# Mutating a nanobody against a cupin domain-containing protein

The target is a bacterial cupin domain-containing protein: MQGILFTRAKAEQKRVEQEWGSLTWLASKELTKSDDITVGLVVIKKGQSNPRHIHGNCSEVIHLQKGRLKHFVDKDFVFMEPGDTLVVPTGVDHYALNIGDEDAVMIVAYPSGQRHFQAVP

The starting nanobody, numbered sequentially along its chain: QVQLQESGGGLVQAGGSLRLSCTVSGRISSRSSMGWFRQAAGKGREFVAAMSWDGSSKYHTDSVKGRFTISKDSAKNTMYLQMNSLKPEDTAVYYCAHWFLVRGSGVVEIYHNWGQGTQVTVSS

Every structure and binding effect described here is computed, not measured.

## Design 1: L101F

Q: Binder Leu101, in CDR3, rests against target Asp76. What is the expected effect of L101F on binding?

A: It is expected to enhance binding and is carried forward. Phe101 keeps that contact and adds target Val78, probably because the ring covers more of the strand. Elsewhere, binder Trp114 meets target Thr90, while contact with target Asp93 and hydrogen bonds to target Gln118 are lost.

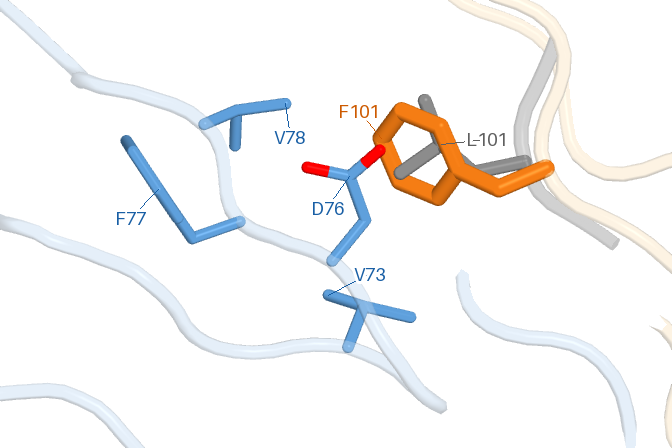
L101F, with the old side chain gray, the new one orange, and target Val73, Asp76, Phe77 and Val78 blue. Dashes in these pictures mark polar contacts in a single prediction; the text counts only contacts that most of the models share.

## Design 2: Y59V

Q: Binder Tyr59, in CDR2, touches target Ile54 and Val120 and hydrogen-bonds to the target's Gly91 backbone. Does Y59V reduce binding?

A: Yes, predicted binding falls, so tyrosine stays. Val59 retains only the Val120 contact. Its short reach and lack of a hydroxyl probably explain the loss.

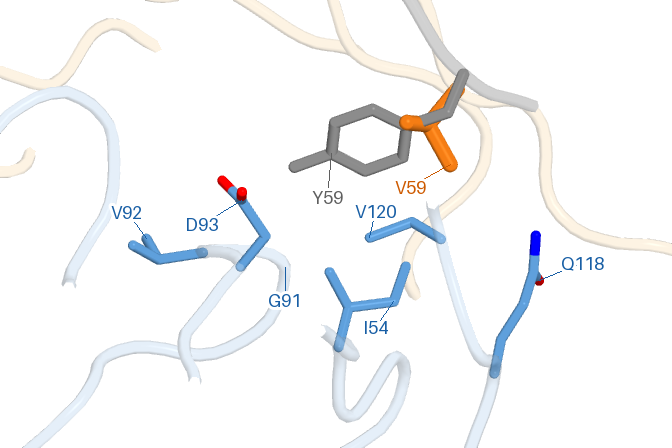
Y59V with target Ile54, Gly91 and Val120.

## Design 3: W99R

Q: Binder Trp99, in CDR3, lies against target Val92. Is W99R helpful, harmful or neutral?

A: It is predicted to be harmful and is dropped. Arg99 still touches Val92, forms salt bridges with target Asp74 and Asp93, and hydrogen-bonds to the target's Gly91 backbone. Other contacts disappear, including binder Arg31's salt bridge with target Asp76. The new charge pairs may not repay the cost of shedding water and losing the aromatic ring.

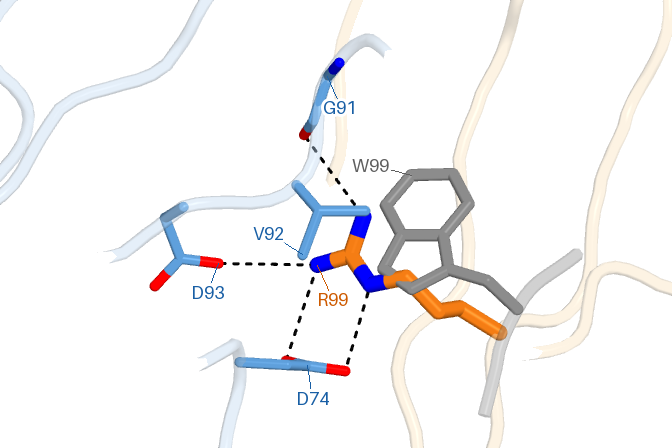
W99R with target Asp74, Gly91, Val92 and Asp93.

## Design 4: I110L

Q: Binder Ile110, in CDR3, contacts target Val73 and Pro89. Does I110L raise binding?

A: It doesn't; computed binding is flat, and isoleucine stays. Leu110 keeps Pro89 and trades Val73 for target Val92, plausibly an even exchange of hydrophobic contacts, alongside gains and losses elsewhere.

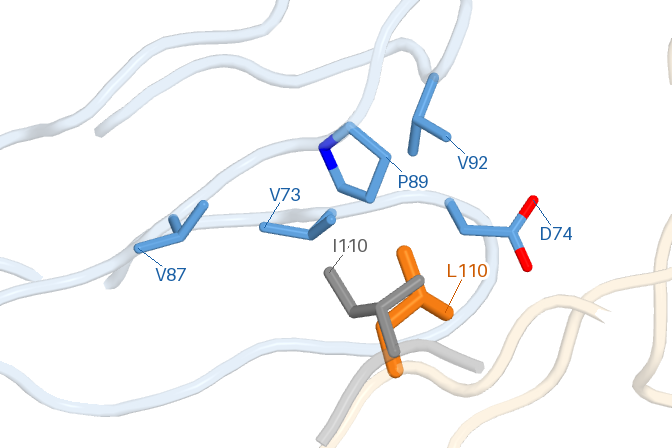
I110L with target Val73, Pro89 and Val92.

## Design 5: Y111R

Q: Binder Tyr111, in CDR3, makes no consistent contact with the target. Will Y111R let the binder engage more strongly?

A: Yes, more strongly in the prediction, and Y111R joins L101F in the best design so far. Arg111 has no lasting target contact either. Binder Tyr59 regains target Asp93, and binder Asp62 regains its hydrogen bonds to target Gln118, while binder Phe37 and Trp114 lose target Gly91 and Thr90, respectively. These shifts also occur with I110L, so they do not explain the gain.

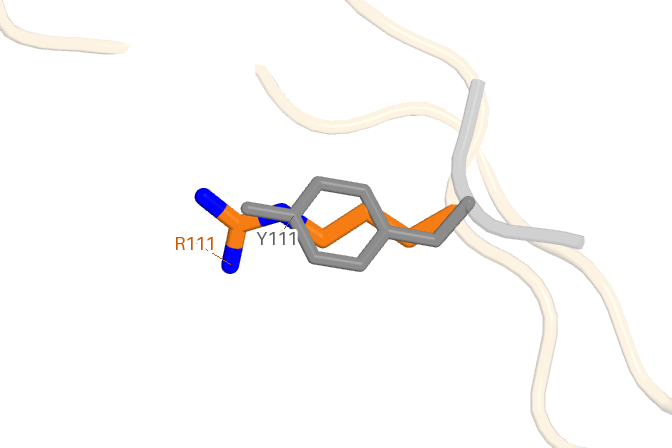
Y111R, with no target residue near enough to be drawn.

## Design 6: R103I

Q: Binder Arg103, in CDR3, forms a salt bridge with target Asp76 and a hydrogen bond to the target's Phe77 backbone. How is R103I expected to affect binding?

A: It is expected to diminish binding greatly, so arginine stays. Ile103 only grazes Asp76. A nonpolar side chain can make neither of arginine's interactions, which likely accounts for the drop.

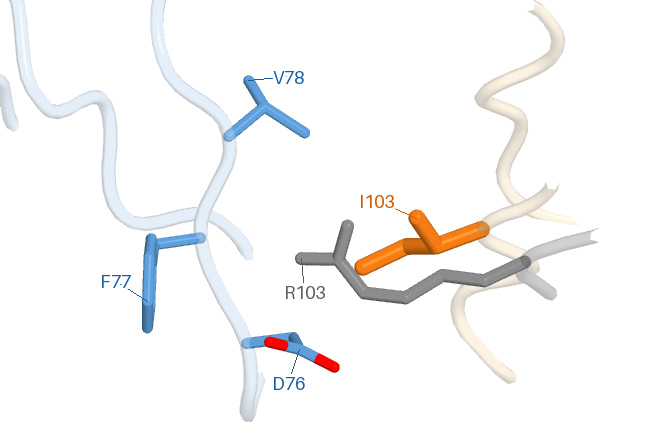
R103I with target Asp76, Phe77 and Val78.

## Design 7: Y59M

Q: Binder Tyr59 now touches target Ile54, Asp93 and Val120 and still hydrogen-bonds to target Gly91. Does Y59M reduce binding?

A: Yes, modelled binding weakens, and the mutation is dropped. Met59 reaches target Ile54, Gln118 and Val120 but lacks the hydrogen bond, and binder Ser52 and Ser56 lose their hold on target Lys75. Hydrophobic reach alone seems unable to replace tyrosine.

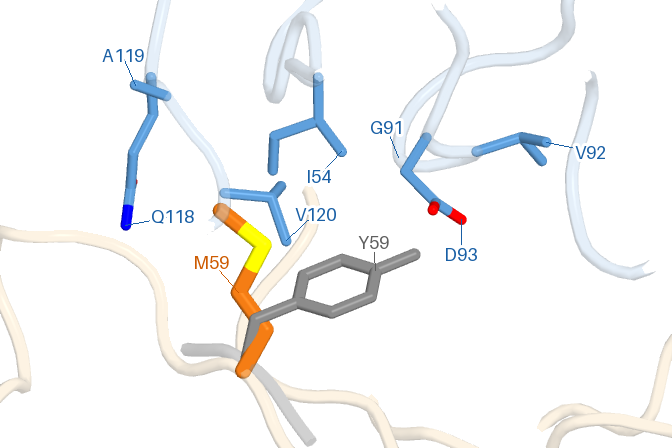
Y59M with target Ile54, Gly91, Gln118 and Val120.

## Design 8: Y59H

Q: Binder Tyr59 still engages target Ile54, Gly91, Asp93 and Val120. Does Y59H help, hurt or make no difference?

A: It hurts predicted binding, so tyrosine remains. His59 keeps only Val120. Although aromatic and able to hydrogen-bond, it is probably too short to reach the Gly91 backbone.

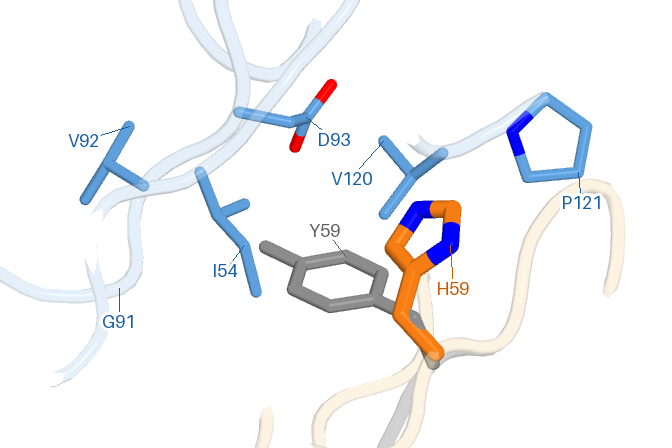
Y59H with target Ile54, Gly91, Asp93 and Val120.

## Design 9: R31N

Q: In the best design so far, binder Arg31, in CDR1, only brushes target Asp74 and Lys75. Does R31N raise binding?

A: It doesn't; predicted binding is about level, and arginine stays. Asn31 lightly touches Lys75. With the starting salt bridge to target Asp76 already absent, there is apparently little to lose.

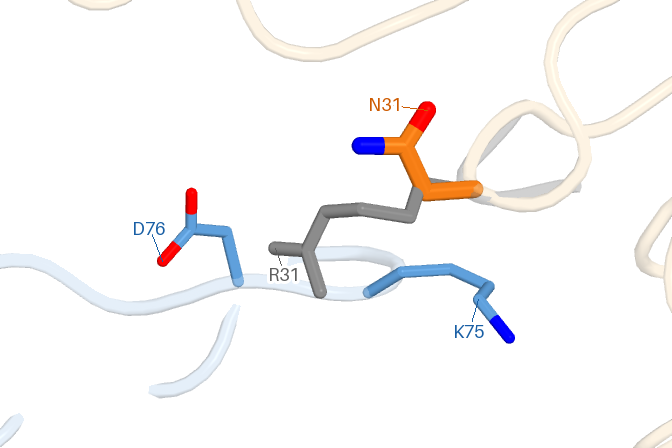
R31N with target Lys75 and Asp76.

## Design 10: S30D

Q: Binder Ser30, in CDR1, has no persistent target contact. Will S30D make the binder hold on more strongly?

A: No, it is predicted to hold about as strongly, and serine stays. Asp30 just skims target Lys75, probably too loosely for their opposite charges to matter.

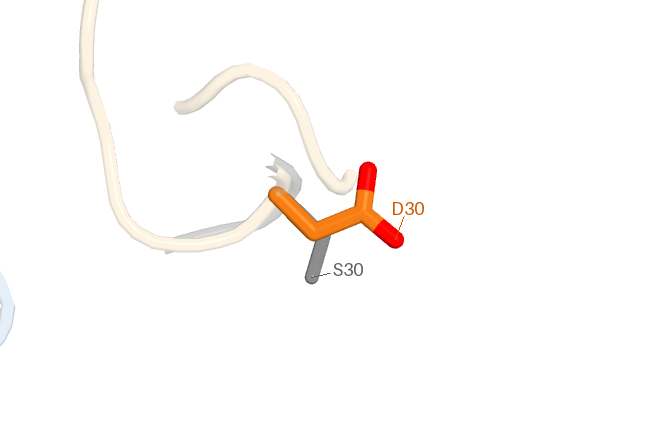
S30D, with no target residue close enough to show.

## Design 11: F100L

Q: Binder Phe100, in CDR3, has marginal contact with target Asp74. What effect is expected from F100L?

A: Essentially none is expected, and phenylalanine stays. Leu100 makes no lasting target contact, and binder Ser52 eases off target Lys75. The ring seems to contribute little to the interface.

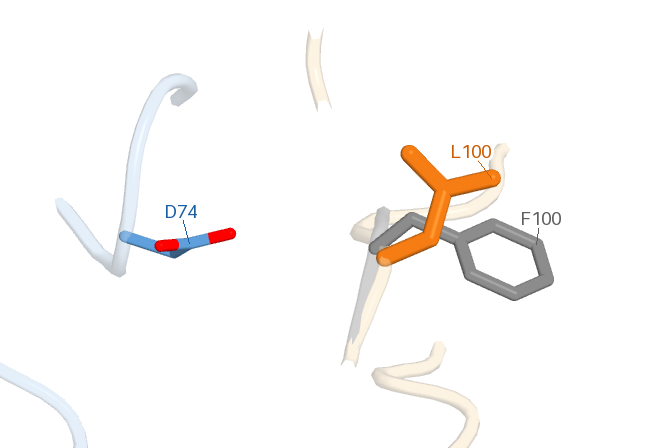
F100L with target Asp74.

## Design 12: R31Q

Q: Binder Arg31 still only grazes target Asp74 and Lys75. Does R31Q reduce binding?

A: No, computed binding holds, though the mutation is not adopted. Like asparagine, Gln31 merely brushes Lys75, again suggesting a tolerant position.

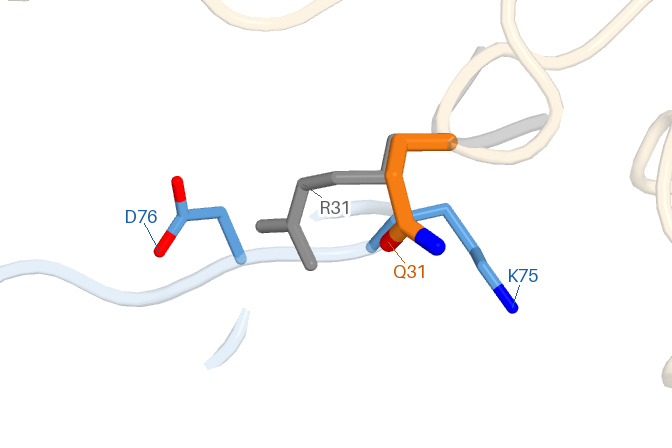
R31Q with target Lys75 and Asp76.

## Design 13: W99R

Q: Binder Trp99 now hydrogen-bonds to target Asp74 as well as touching target Val92. With Y111R present, is W99R helpful, harmful or neutral?

A: It is predicted to be very harmful and is dropped. Arg99 again pairs with target Asp74 and Asp93, hydrogen-bonds to target Gly91 and touches Val92. Binder Phe101 gains target Asp74 but loses target Val78. That loss occurs in both W99R designs, so arginine may unsettle nearby packing as well as being costly to bury.

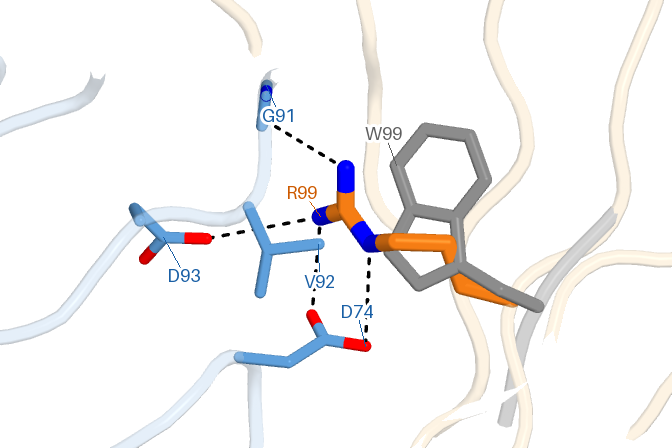
W99R in the Y111R background, with target Asp74, Gly91, Val92 and Asp93.

## Design 14: V108P

Q: Binder Val108, in CDR3, sits against target Val78. Does V108P raise binding?

A: It does in the prediction, and it is carried forward. Pro108 touches the same residue, so the contacts do not explain the gain. Proline restricts the backbone and may steady the loop in its bound shape.

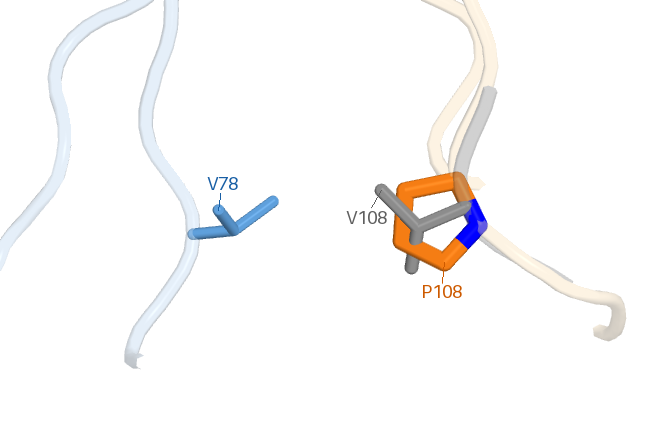
V108P with target Val78.

## Design 15: S52N

Q: Binder Ser52, in CDR2, lightly touches target Lys75. Will S52N let the binder engage more strongly?

A: No, far less strongly by prediction, so serine stays. The variant cannot be placed reliably on the target, leaving its contacts unknown. The larger side chain may crowd this spot, but that is conjecture.

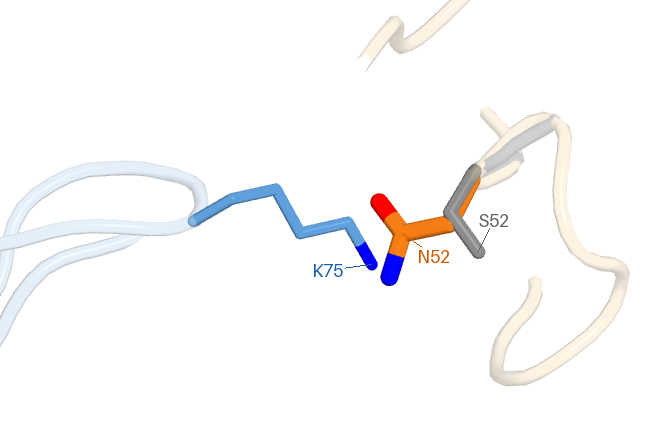
S52N laid onto the earlier design's pose, with target Lys75.

## The resulting design

The best design overall combines L101F, Y111R and V108P: QVQLQESGGGLVQAGGSLRLSCTVSGRISSRSSMGWFRQAAGKGREFVAAMSWDGSSKYHTDSVKGRFTISKDSAKNTMYLQMNSLKPEDTAVYYCAHWFFVRGSGVPEIRHNWGQGTQVTVSS

It is predicted to bind far better than the starting nanobody, and its interface is modelled with confidence.

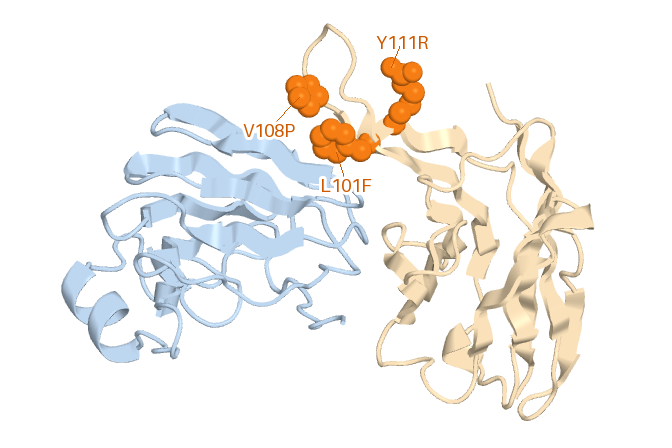
The final complex, with the target pale blue, the binder pale orange and the mutated side chains as orange spheres.

## What this target wants from a binder

The predictions favor a CDR3 that covers the target's Asp76–Val78 strand, with an aromatic ring at binder position 101, arginine at 103 for its salt bridge and backbone hydrogen bond, and proline at 108. They also favor tryptophan at 99 against target Val92, isoleucine or leucine at 110 against target Pro89 and, for unclear reasons, arginine at 111.

In CDR2, they favor the small Ser52, along with Tyr59, which combines hydrophobic contact with a hydrogen bond to target Gly91 that none of its tested replacements makes.

Other modelled contacts go untested. Binder Phe47 lies against target Ile54, Gly56 and Gly91, binder Asp54 and Ser56 hold target Lys75, binder Ser33 bonds to target Asp74, and binder His60 and Asp62 bond to target Gln118.

The mutations tried at binder positions 30, 31 and 100 change little. The predictions argue against valine, methionine or histidine at 59, isoleucine at 103, asparagine at 52 and, despite its added salt bridges, arginine at 99.